# Fitting a nanobody to a charged helical surface of sulfur transfer protein E

A surface that mixes charged and nonpolar side chains poses two problems at once. Its charges need partners to compensate for displaced water, while its hydrocarbon patches need close packing. This site, on tRNA 2-thiouridine synthesizing protein E from Paucidesulfovibrio, presented such a mixture to a nanobody.

Target sequence: MATVEFNGKSFEVDEDGFLQSFDGWNPDWVEYVKEQEGIAEITDDHQKVIEFLQDYYKKNGIAPMVRILSKVTGFKLKQIYELFPSGPGKGACKMAGLPKPTGCV

Starting nanobody: QVQLQESGGGLVQSGGSLRLSCAASRNISSLNRLGWYRQAPGNQRELVASISSFDFEFYVDSVKGRFTISRDIAENTVYLQMNSLNPEDTAVYYCKGSSYEGLGMEDYWGKGTQVTVSS

Computed backbone of the complex, before any changes:
């Protein structure tokens, strides 16, 4: 159990750096993970993935499987790794503020 | 289908302000994501600001503290308040909305409005 301080905000994270609860998410978390991933700028494609993950999680209580993420967004796994260097779980789901997911990992 | 129409662009001097509006043809509360993008000559279209379905706002670094995105559900309109404008903000500004229809994601774009900031 740890706390990340970024941009004047505090985030409670697990041992793998995921938010403990989605309720702790705000846009500064996106900026924090962007820097950790070495992403230069959040693009339209990044936003598309983040928004879908958050919407799916709010509706279903779990992260989508990678197959579903790929189908809805139109991004193949390789494209997801290009957007999020740590992949759909440790990259995209983390940035979206989802707890450490079983589906995306 | 959603139709989006931008307005509020124009010519303004450096340091000035403009407020862009984007009117939607249907209830914007049904859109999963709303955003403003811009495209300067010779560049790719880039995100400027977006607002999520849970009212969290995103801004690119170059506009943080100067631009504010907002939405008015009753007016079916999303806004971009642009303050402290500089010539680098010169671009065509586009409104974007997104929704999930079936198992796909549908994107809707406005036609754009020109913003020109003189030095």
């Amino acid at each position: 159990m740890a706390t990340v301080e970024f941009n004047g905000k505090s985030f409670e994270v697990d041992e793998d750096g995921f938010l403990q609860s989605f309720d702790g998410w705000n846009p500064d978390w996106v900026e924090y993970v962007k820097e950790q991933e070495g992403i230069a700028e959040i693009t339209d494609d990044h936003q598309k993935v983040i928004e879908f993950l958050q919407d799916y999680y709010k509706k279903n209580g779990i992260a989508p499987m990678v197959r579903i993420l790929s189908k809805v967004t139109g991004f193949k796994l390789k494209q997801i790794y290009e957007l999020f260097p740590s992949g759909p779980g440790k990259g995209a789901c983390k940035m979206a503020g989802l707890p450490k997911p079983t589906g995306c990992v | 289908q959603v139709q989006l129409q931008e307005s509020g662009g124009g010519l303004v001097q450096s340091g000035g302000s403009l407020r862009l509006s984007c009117a939607a043809s249907r209830n914007i509360s049904s859109l999963n994501r709303l955003g403003w993008y811009r495209q300067a000559p010779g560049n790719q279209r880039e995100l400027v600001a977006s607002i999520s379905s849970f009212d969290f706002e995103f801004y690119v670094d170059s506009v943080k503290g100067r631009f504010t995105i907002s939405r008015d559900i009753a007016e079916n309109t999303v806004y971009l308040q642009m303050n402290s404008l500089n010539p680098e903000d010169t671009a065509v500004y586009y409104c974007k909305g997104s929704s999930y229809e079936g198992l796909g994601m549908e994107d809707y774009w406005g036609k754009g409005t020109q913003v020109t900031v003189s030095s």

All structures and binding effects described here were computed rather than measured. Residues are numbered sequentially along each chain, not by an antibody scheme. Every change was made in the nanobody, and each mutant was built from and compared with the running best, initially the starting design.

## 1. N32G, R33K and L103E

In CDR1, Arg33 formed a salt bridge with target Asp44 and packed against target Gln47 and Glu51. Its neighbor Asn32 and CDR3's Leu103 only grazed the target.

The mutant gave a predicted loss and was discarded. It had no reliable binding pose, so the cause could not be traced.

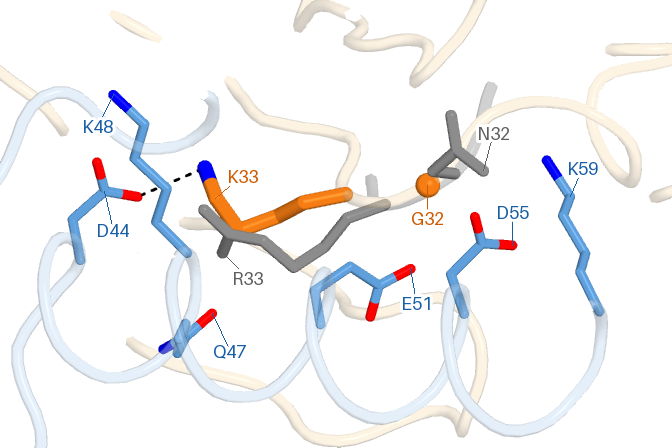
R33K and N32G near target Asp44, Glu51 and Asp55, with old side chains gray, new ones orange and target residues blue. Dashes in these pictures mark polar contacts in a single prediction; the text follows the consensus of the predictions, so the two can differ.

## 2. N32K and S53I

Asn32 lay at the fringe of target Glu51, Asp55 and Lys59, while Ser53 in CDR2 brushed target Glu51.

A predicted loss followed. Lysine might seem suited to the nearby carboxylates, but the modelled placement was too uncertain to show its contacts.

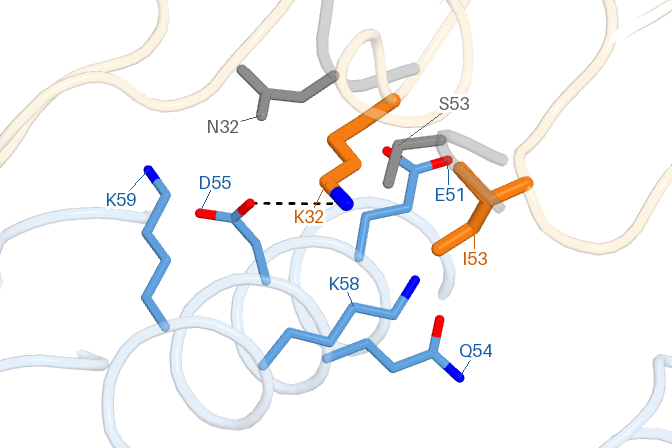
N32K and S53I beside target Glu51, Asp55 and Lys59.

## 3. S52E, F56L and D107H

Phe56 in CDR2 rested on target Trp25, Asn26 and Pro27. Ser52 and Asp107 made marginal contact with target Glu51 and Lys48, respectively.

The result was a predicted loss, without a dependable pose. Repulsion between the new glutamate and target Glu51 was one possible cause.

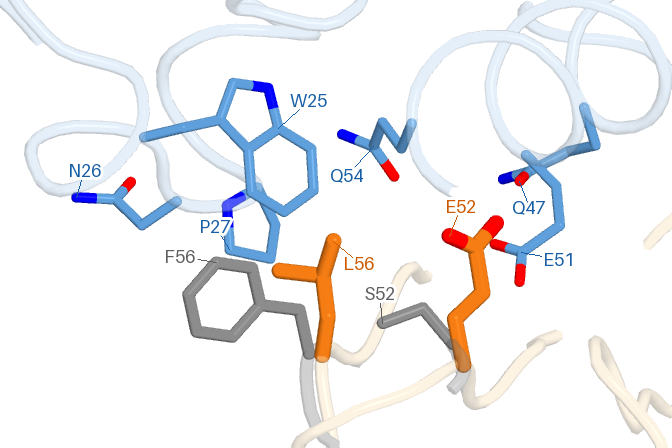
F56L and S52E, superimposed on the earlier pose, near target Trp25, Pro27 and Glu51.

## 4. S98R and M105L

Within CDR3, Ser98 had no persistent partner, and Met105 packed against target Lys48.

This pair produced a predicted loss, leaving the starting design as the running best. No credible pose emerged to explain why.

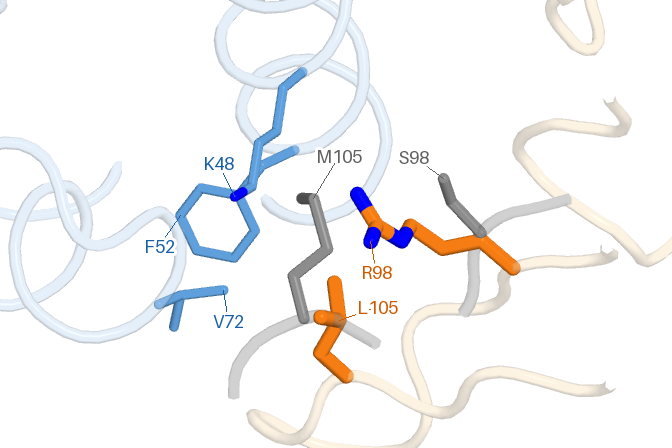
M105L and S98R with target Lys48, Phe52 and Val72.

## 5. F56Y, F58N and Y100F

Phe56 and Phe58 shared target Trp25 and Pro27, with Phe58 also reaching target Val30 and Gln47. Tyr100 packed on target Phe52 and Val72 and hydrogen-bonded to the backbone of target Glu51 and Phe52.

A predicted gain made this mutant the running best. The nanobody shifted, bringing Tyr56 against target Val30, Ile42 and Gln47, with a hydrogen bond to target Glu31. Asn58 settled on target Thr43 and Asp44. Phe100 kept the nonpolar contacts, added packing on target Glu51 and Asp55, and made a backbone hydrogen bond with target Lys59. The new seating may have matched polar and nonpolar groups better, but no single change could be credited.

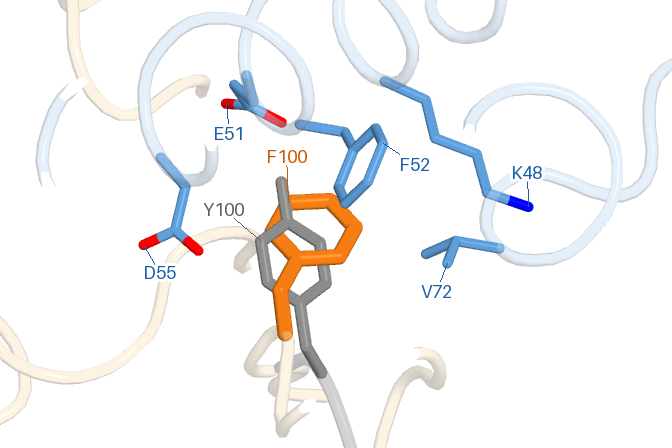
Y100F among target Glu51, Phe52, Asp55 and Val72.

## 6. R33S and S98R

Arg33 now formed salt bridges with target Asp44 and Glu51 and packed on target Lys48. Ser98 still lacked a partner.

The combination brought a predicted gain and was carried forward. Arg98 took over the salt bridges and packing, despite the like charge of target Lys48, while Ser33 hydrogen-bonded to target Glu51. S98R had accompanied a predicted loss in mutant 4, where Arg33 remained. This suggested that the acidic patch accommodated only one arginine, although those mutants differed elsewhere too.

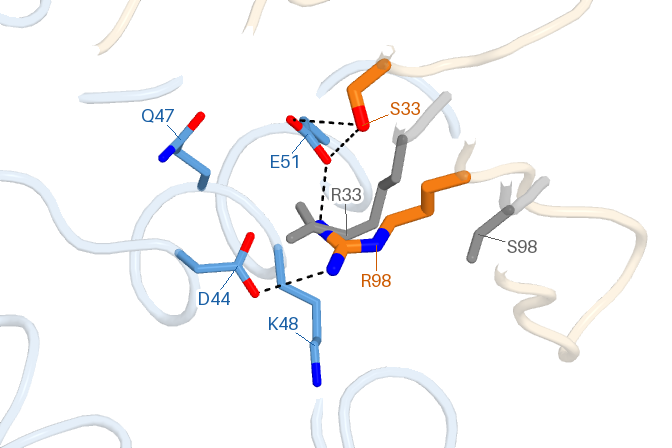
R33S and S98R around target Asp44, Lys48 and Glu51.

## 7. F100W and L103W

Phe100 and Leu103 both packed on target Val72, and Phe100 also covered target Glu51, Phe52 and Asp55.

The predicted loss was large, and no convincing pose remained. Two bulky indole rings may have overcrowded this patch.

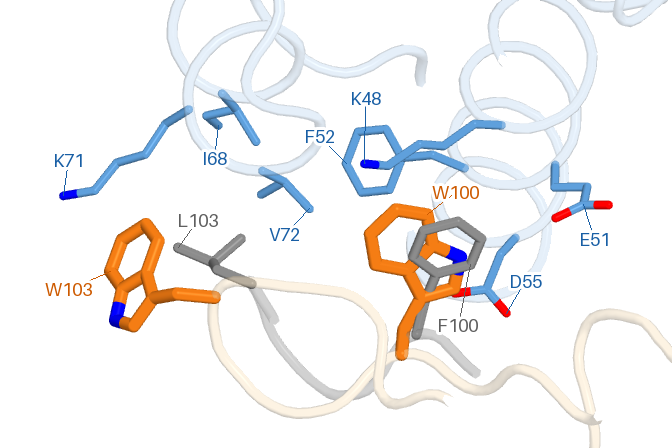
F100W and L103W near target Phe52, Ile68 and Val72.

## 8. N32S

In the running best, Asn32 hydrogen-bonded to target Asp55.

On its own, this change caused a predicted loss. Ser32 bonded to target Glu51 instead, a residue already served by Ser33 and Arg98. Asparagine's longer side chain probably helped by reaching a separate carboxylate.

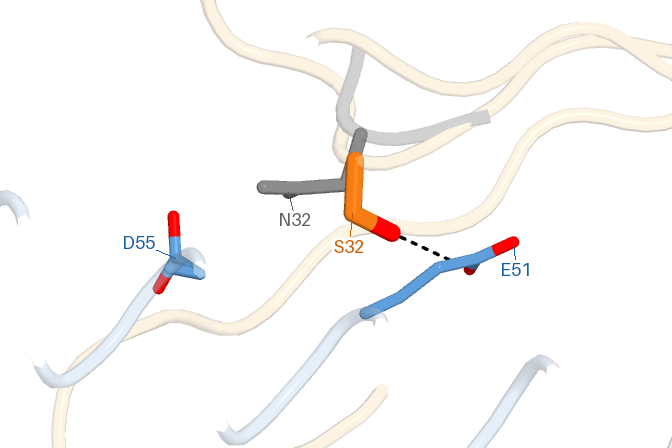
N32S with target Glu51 and Asp55.

## 9. N32R and G104L

The changes replaced Asn32, the partner of target Asp55, and Gly104, which skimmed target Val72.

A large predicted loss resulted. Arg32 made a salt bridge with target Asp55 but approached the positive target Lys58, and Leu104 found no stable contact. Hydrogen bonds from Ser33 and framework Tyr37 disappeared, so the new bridge may have come at the expense of the surrounding network.

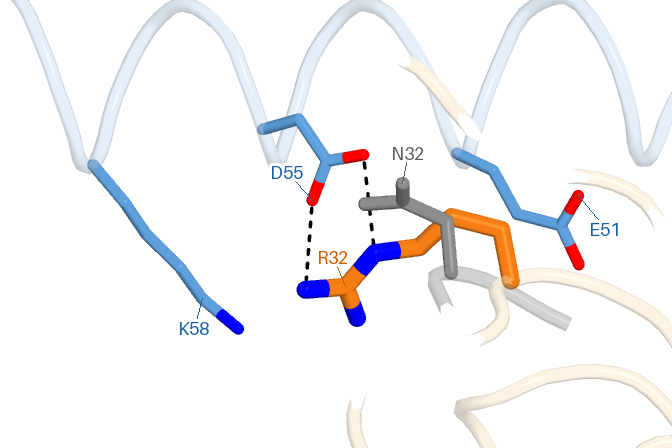
N32R beside target Glu51, Asp55 and Lys58.

## 10. Y56R, L103G and M105I

The nanobody's Tyr56 packed on target Pro27, Val30 and Ile42 and hydrogen-bonded to target Glu31. Leu103 touched target Val72, and Met105 touched target Lys48.

The mutant suffered a large predicted loss. Arg56 lay on target Trp25, Pro27 and Val30 without pairing with target Glu31. Ile105 reached target Val72, but Gly103 scarcely did and Phe100 lost that contact. Poorer packing at both nonpolar patches was a plausible cause.

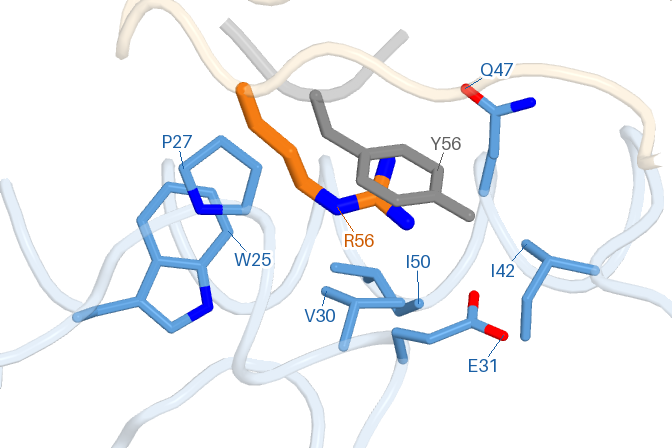
Y56R among target Trp25, Pro27, Val30, Glu31 and Ile42.

## 11. S33T and L103D

Ser33 hydrogen-bonded to target Glu51, and Leu103 lay against target Val72.

Together the changes gave a large predicted loss. Thr33 preserved the hydrogen bond, while Asp103 exchanged the valine contact for a salt bridge with target Lys71. Ion pairs compete with water, and this one may not have repaid the lost hydrophobic packing, though threonine could also have contributed.

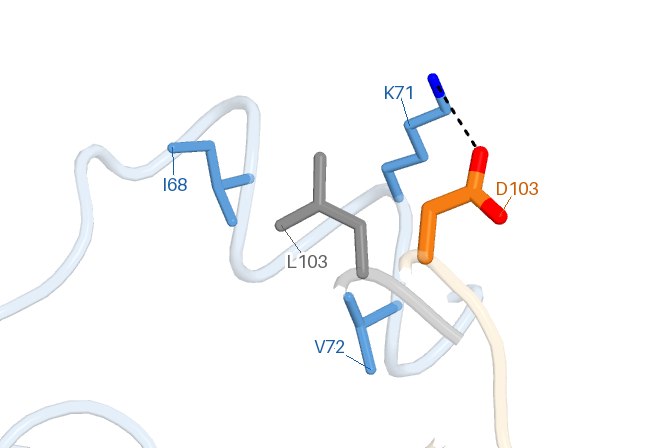
L103D near target Ile68, Lys71 and Val72.

## 12. F54L

Phe54 in CDR2 packed against target Phe22, Trp25, Gln54 and Lys58.

This single change yielded a predicted gain and entered the running best. Leu54 retained only target Trp25 and Gln54, while Asn58 acquired a hydrogen bond to target Gln47. The smaller side chain may have let the loop settle more favorably despite touching less of the target.

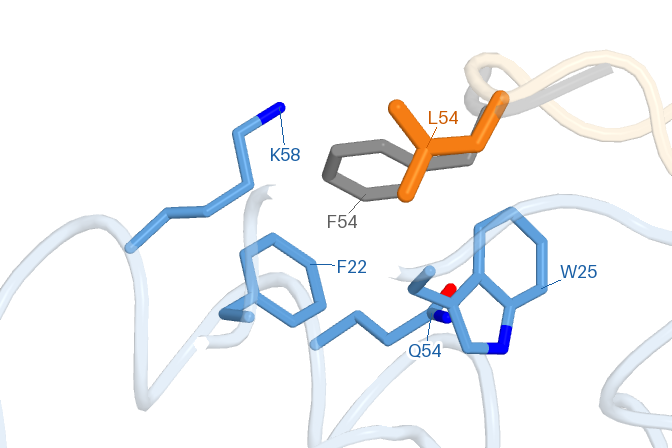
F54L with target Phe22, Trp25, Gln54 and Lys58.

## 13. N32S and D55G

Asn32 still bonded to target Asp55. The nanobody's own Asp55, in CDR2, only brushed target Pro27.

The outcome was a large predicted loss. Ser32 merely packed on target Glu51, Gly55 stayed peripheral, and Asn58 lost hold of target Gln47. Glycine may have loosened CDR2, compounding the cost of serine seen in mutant 8.

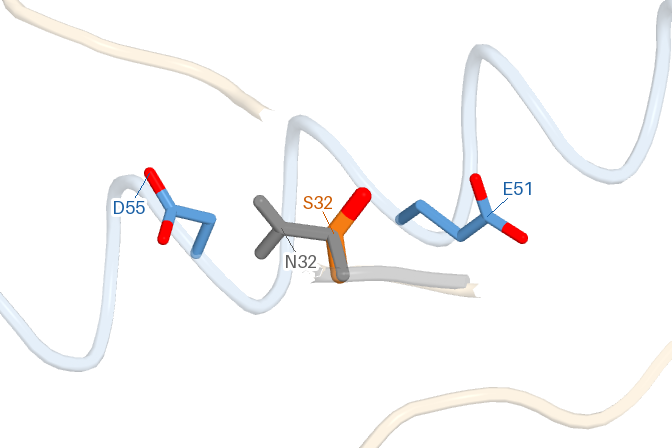
N32S beside target Glu51 and Asp55.

## 14. G104K and M105L

Gly104 made glancing contact with target Val72, and Met105 packed on target Lys48.

With a predicted gain, this mutant became the running best. Lys104 and Leu105 kept much the same contacts, but Leu103 now packed on target Phe52 and Tyr56, and Phe100 left target Asp55. The benefit was probably an indirect adjustment of CDR3, attributable only to the pair.

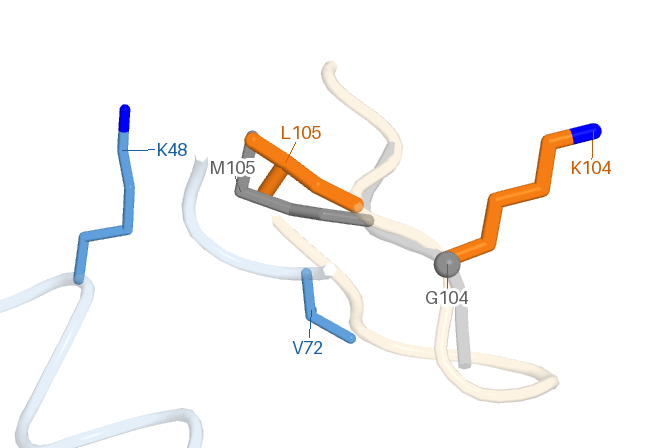
M105L and G104K near target Lys48 and Val72.

## 15. N32F, D55Y and Y56F

Asn32 bonded to and packed on target Asp55. The nanobody's Asp55 grazed target Pro27, and its Tyr56 covered target Pro27, Val30, Ile42 and Gln47.

These changes led to a large predicted loss and no trustworthy pose. Phe32 could not donate asparagine's side-chain hydrogen bond, which may have been part of the cause.

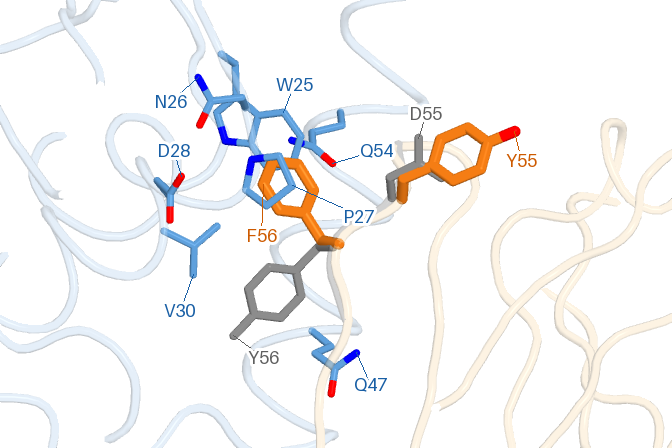
Y56F and D55Y, superimposed on the earlier pose, near target Trp25, Pro27 and Val30.

## 16. Y56H and R98K

The nanobody's Tyr56 packed around target Val30 and Ile42, while Arg98 bridged target Asp44 and Glu51.

A large predicted loss ensued, with the pose unresolved. Histidine offers less nonpolar surface, and lysine spans two carboxylates less readily than arginine, so either change could have been responsible.

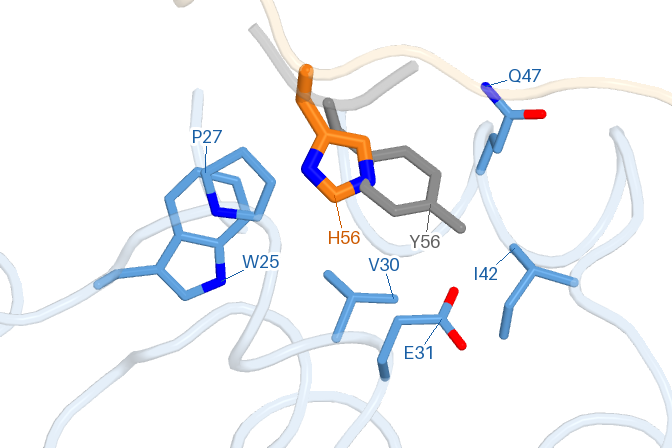
Y56H, superimposed on the earlier pose, with target Pro27, Val30, Ile42 and Gln47.

## What the target favored

Mutant 14 was the best overall, with a confidently modelled interface and a large predicted gain over the start. It carried R33S, F54L, F56Y, F58N, S98R, Y100F, G104K and M105L.

Final nanobody: QVQLQESGGGLVQSGGSLRLSCAASRNISSLNSLGWYRQAPGNQRELVASISSLDYENYVDSVKGRFTISRDIAENTVYLQMNSLNPEDTAVYYCKGRSFEGLKLEDYWGKGTQVTVSS

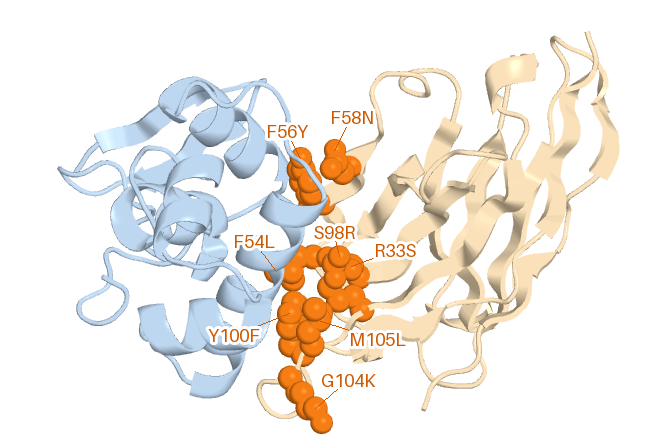
The final complex, with the target pale blue, the nanobody pale orange and changed side chains as orange spheres.

The predictions favored a polar center built on Arg98, which bridged target Asp44 and Glu51. Neutral hydrogen-bonding side chains surrounded it: Tyr37 met target Asp44, Ser33 met target Glu51, Asn32 met target Asp55, and Ser50 and Asn58 met target Gln47.

On the flanks, they favored closely fitted packing. In CDR2, leucine suited target Trp25 better than phenylalanine did, and tyrosine covered target Pro27, Val30 and Ile42. In CDR3, Phe100 and Leu103 together covered target Phe52, Tyr56 and Val72, while Leu105 lay against target Lys48.

Replacing Asn32 was the clearest thing to avoid, since every mutant that did so gave a predicted loss. With less certainty, because changes came in combination, the predictions also disfavored paired tryptophans at nanobody positions 100 and 103, and trading nonpolar packing for charge at its positions 56 and 103.